# Editing a nanobody against a DUF2218 domain protein

The target is a DUF2218 domain-containing protein from Alphaproteobacteria, and the sequence used here may be just one domain of it.

Target sequence: MLKFSADVQTTSASKYLQQLCKHFAHKVTVDYTPEEARVQFPPGRCLMLADTETLRFHCQADNEKAMPVIKDIIERHLVKFAWREELTFQWVNEIPAEAEEILLSPAFMTAPESNDQKEGAGEQAH

Starting nanobody (VHH): QVQLVESGGGLVQAEGSLRLSCLVSGDVSRLDLMGWYRQAPGKQREFVARIFGDTMIAYADSVRGRFTISKDNSKKTLYLQMGSLQPEDTAVYYCRLVSPEEYWGQGTQVTVSS

Co-folded model of the target and the binder:
């Protein structure tokens, strides 16, 4: 299991997050809002967070062969969507401790994104 | 059991200020991802602000420059300082915690009169 992350500087973070997720939802399981996304790739996972000036990626790959595949999928599509600006990717082989607990949770893809999450609080029993 | 309890809501005149608090109680060791959401009558719940870790903050465009999110880890409390309030800010405000499971508070009513 490999862990890797990148912080991409952009003031369009939410726009790109949503464009990426709309594209990925055709192929894989995605739960997203304009500010937060959870993507279940076949060989790994990604938690995306959109801040005012940064799009943050926190990823796990199942093996060494999967890591470059996940990086490429993210980079190719993000570069395509961000055609008006030059984005810089600096992947590091670590993730913040805050992201690790969420990314590796058994409940990663079972966190609901419904508008009525308050009424569904009792359904969060795991 | 983990519980989130919001407080600090109320009735305020336009251009006024309020400070919301969200107290996290129960067996939670980390406050990794916290945020505020709101729901006005007849509308979908919408994002207001998020803090990830201690420093990674996001705001909805409609509140940027007027609202400030902050957190006190020692008190297990999330705050929302709301300034320059307008009638369109009228809503029930909900606290959210992910650590790693998702938790929601009961909400606190904010009403801004013109």
């Amino acid at each position: 299991m490999l862990k890797f992350s990148a912080d991409v500087q952009t003031t369009s973070a939410s726009k790109y997050l949503q464009q990426l997720c709309k594209h990925f939802a055709h192929k894989v399981t995605v739960d997203y809002t304009p500010e937060e996304a959870r993507v279940q790739f076949p060989p790994g996972r990604c938690l995306m967070l959109a801040d005012t000036e940064t799009l943050r990626f926190h990823c796990q790959a199942d093996n060494e062969k999967a890591m470059p595949v996940i990086k490429d999928i993210i980079e190719r599509h993000l570069v395509k969507f961000a055609w008006r600006e030059e984005l810089t990717f600096q992947w590091v082989n670590e993730i913040p401790a805050e992201a690790e607990e969420i990314l590796l949770s058994p409940a990663f893809m079972t966190a609901p994104e419904s508008n009525d999450q308050k009424e569904g609080a009792g359904e969060q029993a795991h | 059991q983990v519980q989130l309890v919001e407080s600090g809501g109320g009735l305020v005149q336009a251009e006024g200020s309020l400070r919301l608090s969200c107290l996290v109680s129960g067996d939670v060791s980390r406050l990794d991802l916290m945020g505020w959401y709101r729901q006005a009558p007849g509308k979908q719940r919408e994002f207001v602000a998020r803090i990830f870790g201690d420093t990674m903050i996001a705001y909805a465009d409609s509140v940027r420059g007027r609202f400030t999110i902050s957190k006190d880890n020692s008190k297990k409390t999330l705050y929302l300082q709301m300034g320059s309030l307008q009638p369109e800010d009228t809503a029930v405000y909900y606290c959210r915690l992910v650590s790693p499971e998702e938790y929601w508070g009961q909400g606190t009513q904010v009403t801004v009169s013109s």

The site spans strands bearing target Glu36, Arg38, Leu49, Asp51 and Arg56, a helix bearing Glu98, Glu101 and Ile102, and nearby loops. Both chains are numbered sequentially, so the nanobody's positions follow no antibody scheme.

Every structure here, and every gain, loss or tie in binding, comes from computation rather than measurement. Each variant is built on and compared with the working design, the best one so far.

## D32N

Bearing the D32N substitution, the binder is predicted to bind the target more strongly. Asp32 in CDR1 lies against target Glu98, with its negative charge close to target Glu101. Neutral Asn32 hydrogen-bonds to Glu101 and the Glu98 backbone, and also touches target Ile102. Trading repulsion for hydrogen bonds probably explains the gain. D32N enters the working design.

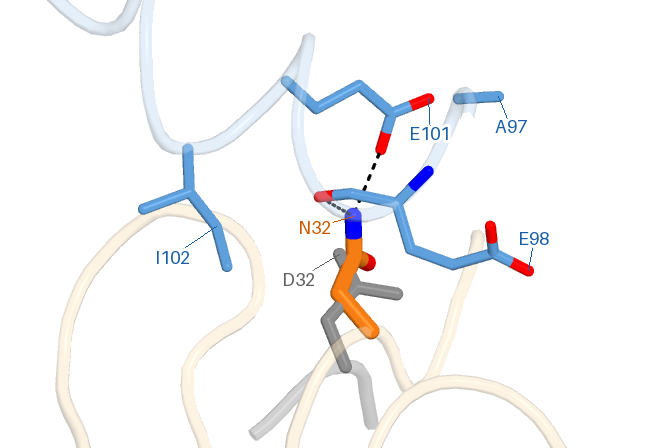
D32N beside target Glu98, Glu101 and Ile102, with the old side chain gray, the new one orange and target residues blue. Here and below, any dashes link polar atoms that lie close in one sampled model; the discussion ignores those that don't recur across predictions.

## V98A

With V98A in place, predicted binding falls sharply. Val98 in CDR3 rests against target Ile102, whereas the shorter alanine only grazes Ile102 and Arg38, and the binder shifts. The lost methyl groups seem to supply important hydrophobic contact, so Val98 stays.

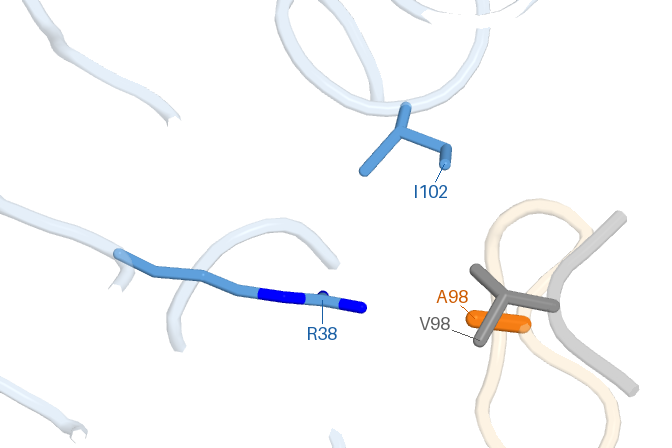
V98A with target Arg38 and Ile102.

## L33F/V98T

With L33F/V98T, the binder may well bind far less avidly, as modelled. Leu33 in CDR1 contacts target Leu49 and Ile102, and binder Val98 shares the latter. The pair adds bulk and a polar group to this hydrophobic patch, and no reliable complex emerges. This variant alone cannot separate the two effects.

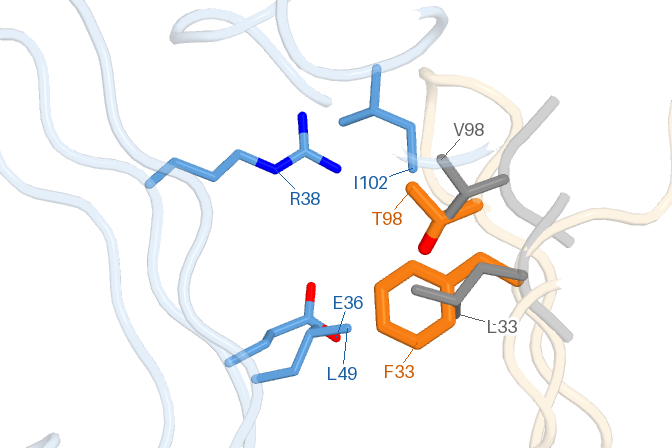
L33F/V98T with target Glu36, Arg38, Leu49 and Ile102.

## R96S/P100L

If the binder is given R96S/P100L, it is expected to bind much worse. In CDR3, Arg96 forms a salt bridge with target Glu36, despite lying near target Arg38, while Pro100 sits against target Ile102 and Ser105. The variant has no dependable placement. Losing the salt bridge is a plausible cause, but neither edit is tested alone.

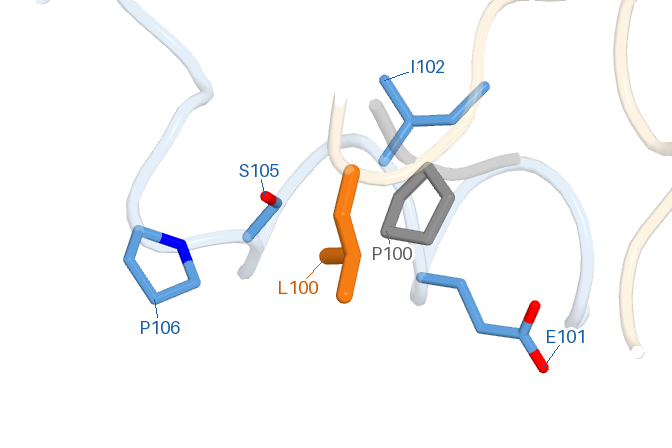
P100L near target Ile102 and Ser105, with the variant overlaid on the earlier design's pose.

## E102L

Bearing E102L, the binder is computed to bind far less strongly. Its CDR3 Glu102 touches only target Ala111, yet with leucine there the binding position becomes uncertain. So modest a contact does not explain so large a loss.

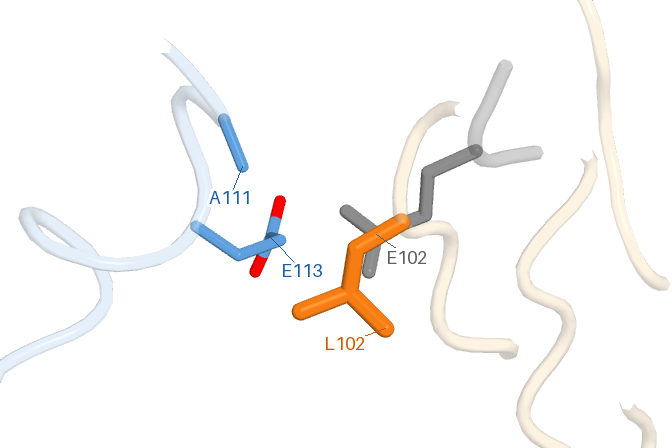
E102L with target Ala111 and Glu113.

## F52H/I57M

With F52H/I57M in place, modelled binding drops steeply. In CDR2, Phe52 nestles among target Leu49, His58, Glu98 and Ala99, while Ile57 merely brushes target Asp51. No trustworthy arrangement is found for the variant. The more polar histidine may suit that spot poorly, though methionine could share the blame.

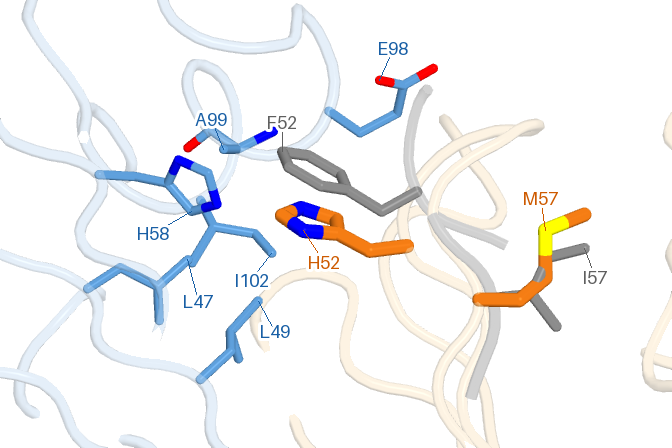
F52H/I57M with target Leu49, His58, Glu98 and Ala99.

## V98T

With V98T alone, the binder may well bind much less avidly, the prediction suggests. Threonine resembles valine in shape but puts a hydroxyl in place of a methyl, and the complex can no longer be modelled with confidence. Together with V98A, this implies that target Ile102 needs a partner both large enough and nonpolar. V98T could also account for the L33F/V98T loss.

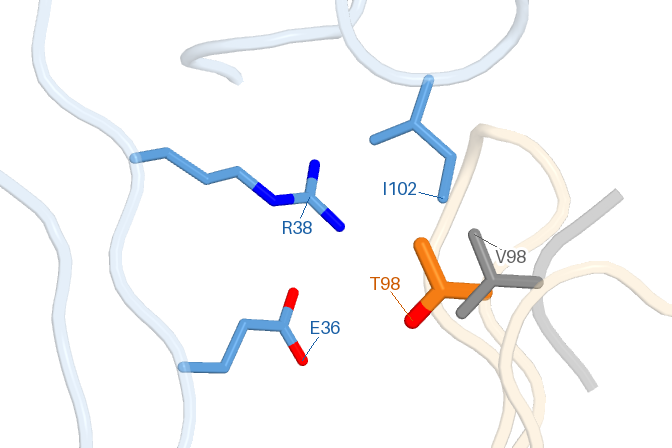
V98T with target Glu36, Arg38 and Ile102.

## R30Y

If the binder is given R30Y, it is predicted to bind far worse. Arg30 in CDR1 lies along target Glu98 and Glu101, forming a salt bridge with the latter. Tyrosine still touches Glu101 but cannot pair with its charge, which probably matters on this acidic helix. Binder Leu33 also loses target Leu49, and binder Pro100 loses target Ile102.

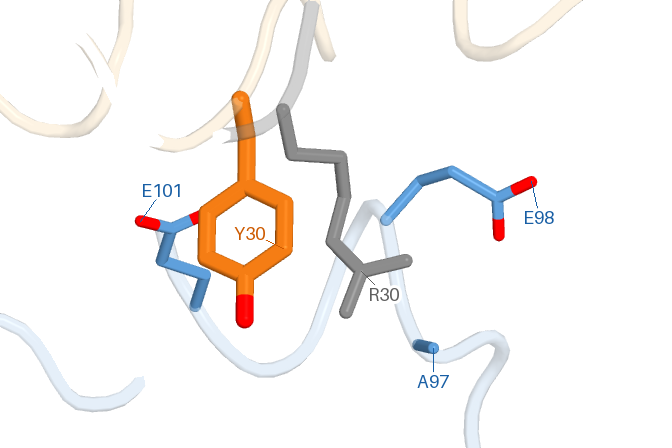
R30Y with target Ala97, Glu98 and Glu101.

## P100V

Bearing P100V, the binder is expected to bind with about the same strength. Proline's packing against target Ile102 and Ser105 gives way to a hydrogen bond from the binder's backbone to Ser105. Binder Ser29 gains a hydrogen bond to target Glu101, while binder Tyr37 loses one to target Glu35. The changes appear to balance, and Pro100 stays.

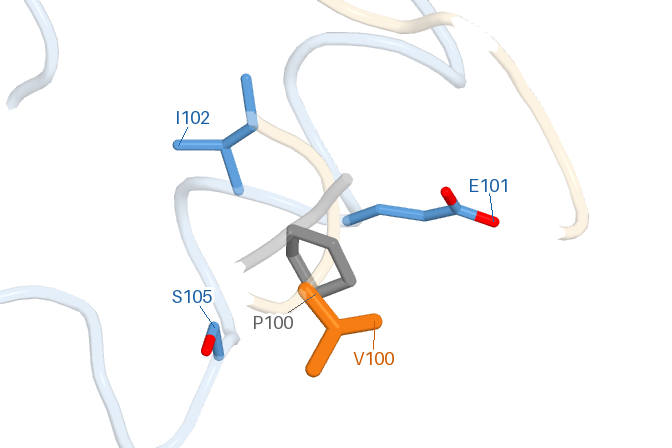
P100V with target Glu101, Ile102 and Ser105.

## F52L

With F52L in place, predicted binding rises. Leucine keeps phenylalanine's contacts with target Leu49, Glu98 and Ala99 but gives up His58. Binder Met56 now reaches target Pro96, while binder Tyr37 loses its hydrogen bond to target Glu35. A smaller, still hydrophobic side chain may sit more comfortably between strand and helix. F52L joins D32N in the working design.

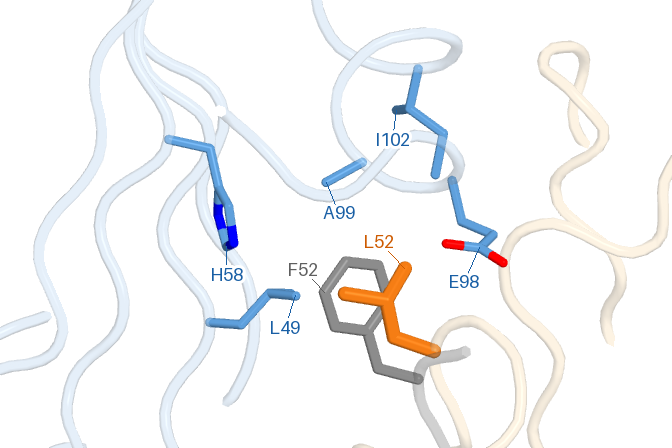
F52L with target Leu49, His58, Glu98 and Ala99.

## L33W/L52V

With L33W/L52V, modelling suggests the binder may well bind far less avidly. Trp33 keeps target Leu49 and Ile102, reaches Leu47 and hydrogen-bonds to Glu36, while Val52 loses target Ala99. The binder moves, weakening the hold of its Arg30 and Asn32 on the helix and breaking the hydrogen bond from its Arg64 to target Thr52. Extra contacts at one position can evidently accompany a poorer overall fit, though either edit could be responsible.

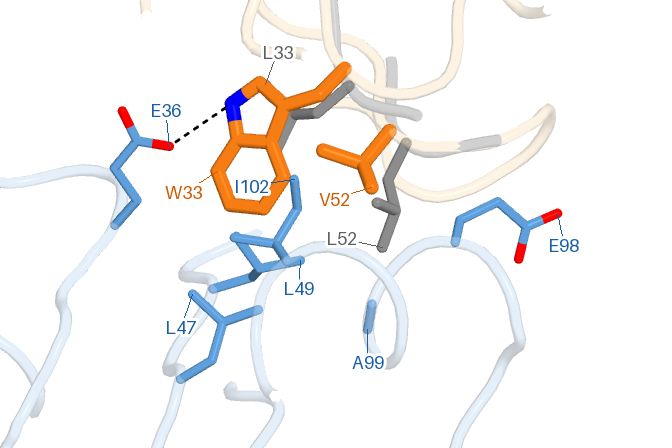
L33W/L52V with target Glu36, Leu47, Leu49, Ala99 and Ile102.

## E102A

If the binder is given E102A, it is computed to bind much worse. Binder Glu102 now has no stable target partner, and alanine scarcely reaches target Arg38. Nevertheless the binder repositions: its Leu52 trades target Leu49 for Pro96, and its Asp54 approaches the like charge of target Glu98. The local contacts do not reveal why it moves.

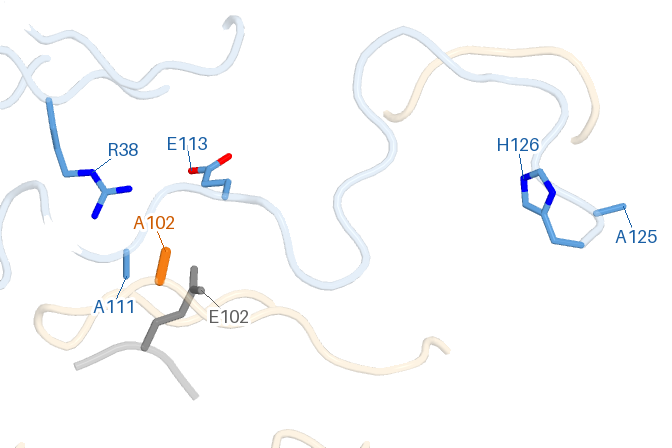
E102A with target Arg38, Ala111 and Glu113.

## R30I/L33A

Bearing R30I/L33A, the binder is predicted to bind far less strongly. The pair removes the salt bridge to target Glu101 and trims the side chain covering target Leu49 and Ile102, leaving no credible binding pose. The result agrees with R30Y, but does not isolate either edit.

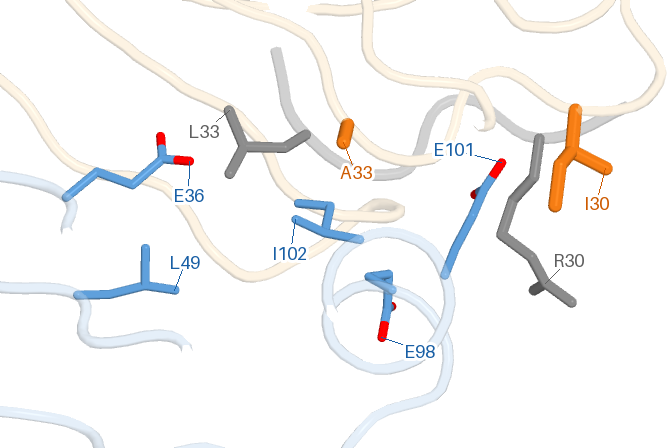
R30I/L33A with target Leu49, Glu98, Glu101 and Ile102.

## E102S

With E102S in place, modelled binding falls. Serine only skims target Pro112, and binder Pro100 slips from target Ile102 to Glu101. The loss is milder than with leucine or alanine. All three remove a negative charge, so an indirect electrostatic role is possible, but no direct contact establishes it.

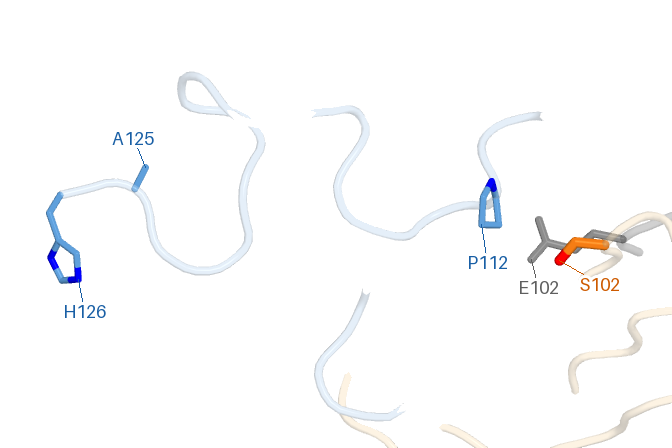
E102S with target Pro112, Ala125 and His126.

## E101Y

With E101Y, the binder may well bind less avidly, by the computed estimate. Its CDR3 Glu101 hardly meets target Ala107, and tyrosine makes fuller contact there. However, binder Arg50 and Arg64 lose hydrogen bonds to the target's Glu35 backbone and Thr52, respectively, and binder Pro100 leaves target Ile102. Those losses seem to outweigh the peripheral gain.

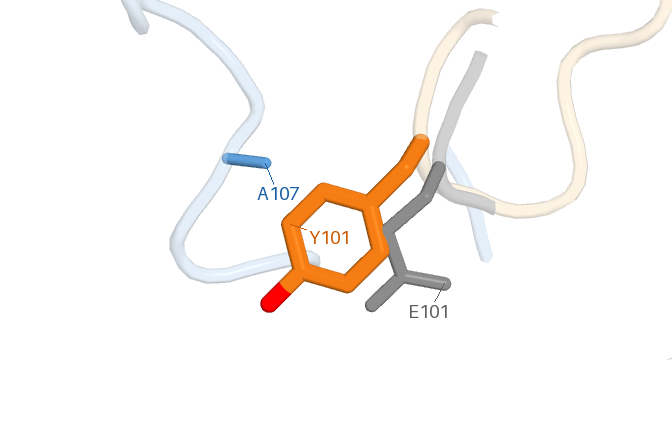
E101Y beside target Ala107.

## R50G

If the binder is given R50G, it is expected to bind far worse. Arg50 in CDR2 lies across target Leu49 and hydrogen-bonds to the backbone of target Glu35 and Ala50. Glycine has no side chain to do either job and may also loosen CDR2. The model finds no convincing placement, and Arg50 stays.

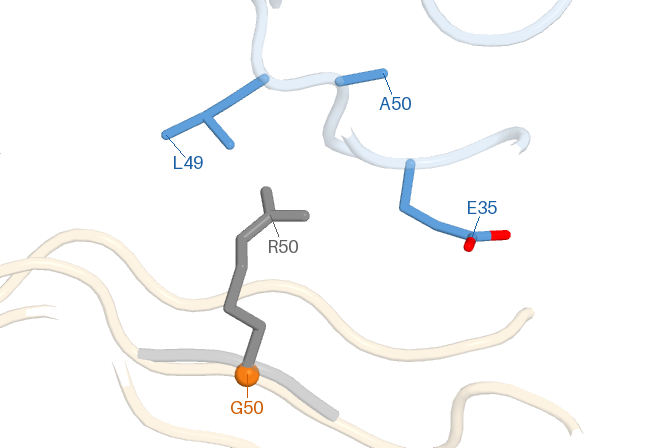
R50G near target Glu35, Leu49 and Ala50, with the variant overlaid on the earlier design's pose.

## L33M/M56S

Bearing L33M/M56S, the binder is predicted to bind more strongly. Met33 keeps target Ile102 but releases Leu49. In CDR2, Met56 rests on target Arg56 and Pro96, whereas Ser56 hydrogen-bonds to target Asp51 and Arg56. The pose adjusts, bringing binder Glu102 against target Pro112 and costing the hydrogen bonds to target Ala50 and Thr52.

A small hydroxyl plausibly suits the charged Asp51 and Arg56 better than methionine does, but the gain belongs to the edits as a pair. Both enter the working design.

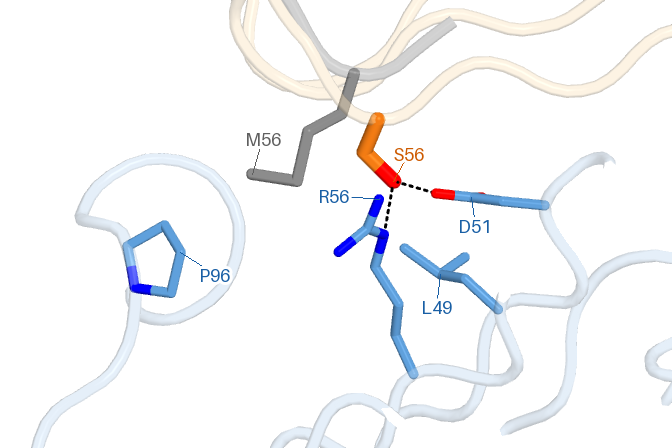
M56S with target Leu49, Asp51, Arg56 and Pro96.

## P100R

With P100R in place, predicted binding stays about level. Arginine touches target Glu101 instead of Ile102, and its backbone hydrogen-bonds to target Ser105. As the binder shifts, its Met33 and Arg50 pick up target Leu49 and Ala50, respectively, but its Arg30 no longer lies against Glu101. As with valine, the trade looks even, and Pro100 is retained.

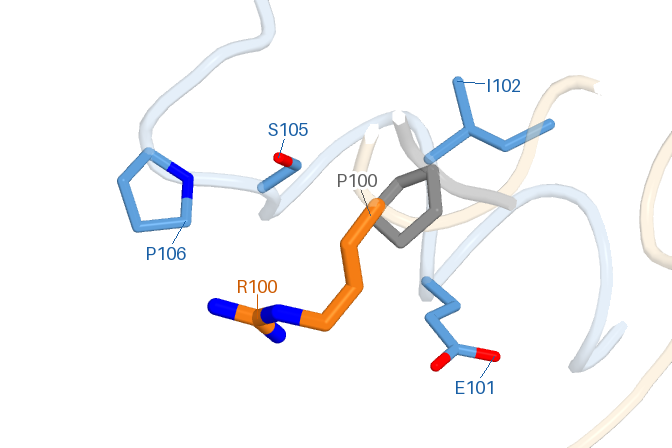
P100R with target Glu101, Ile102, Ser105 and Pro106.

## R50G on the L33M/M56S background

With R50G in this setting, the binder may well bind far less avidly, according to the model. Arg50 here forms a salt bridge with target Asp51, alongside its contacts with Leu49 and the Glu35 backbone. Glycine again leaves the complex without a well-defined pose, suggesting that the new Ser56 hydrogen bonds cannot replace the arginine.

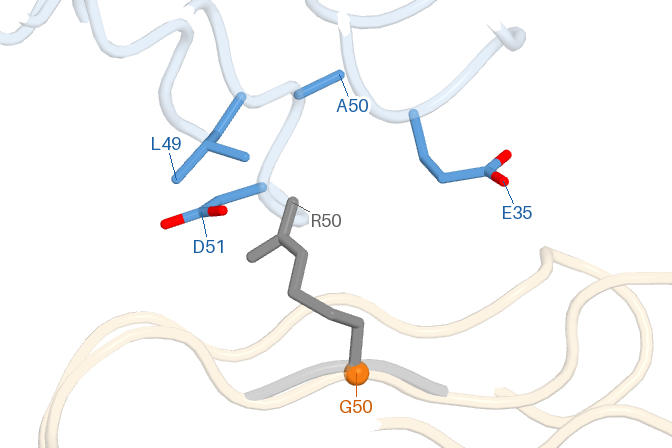
R50G near target Glu35, Leu49 and Asp51, with the variant overlaid on the earlier design's pose.

## The resulting design

The best design carries D32N/L33M/F52L/M56S. It is predicted to bind far better than the starting nanobody, with a confidently modelled interface.

Final sequence: QVQLVESGGGLVQAEGSLRLSCLVSGDVSRLNMMGWYRQAPGKQREFVARILGDTSIAYADSVRGRFTISKDNSKKTLYLQMGSLQPEDTAVYYCRLVSPEEYWGQGTQVTVSS

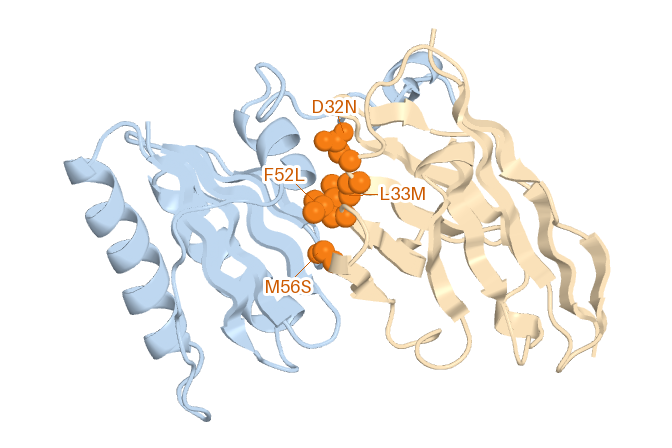
The whole final complex, with the target pale blue, the binder pale orange and side chains that differ from the start shown as orange spheres.

## What this target wants

The predictions favor a hydrophobic center ringed by partners for the target's acidic residues. At the center, binder Val98 meets target Ile102 and tolerates neither alanine nor threonine. Leucine at binder position 52 suits the space by target Leu49 and Ala99 better than phenylalanine. Methionine at binder position 33 also covers Ile102, though its support comes only in combination with Ser56.

Around that center, the models favor binder Arg30 against target Glu101, neutral Asn32 bonding to the same helix, and Arg50 reaching target Glu35 and Asp51. Binder Ser56 offers a hydroxyl to target Asp51 and Arg56. Binder Arg96 pairs with target Glu36 and looks worth keeping, although it is never edited alone.

Binder position 100 accepts valine or arginine without predicted gain. The computed results argue against a negative charge at binder position 32, stripping Arg30 or Arg50, and placing tyrosine at binder position 101. They also favor keeping binder Glu102, whose sparse contacts give little warning of the cost of replacing it.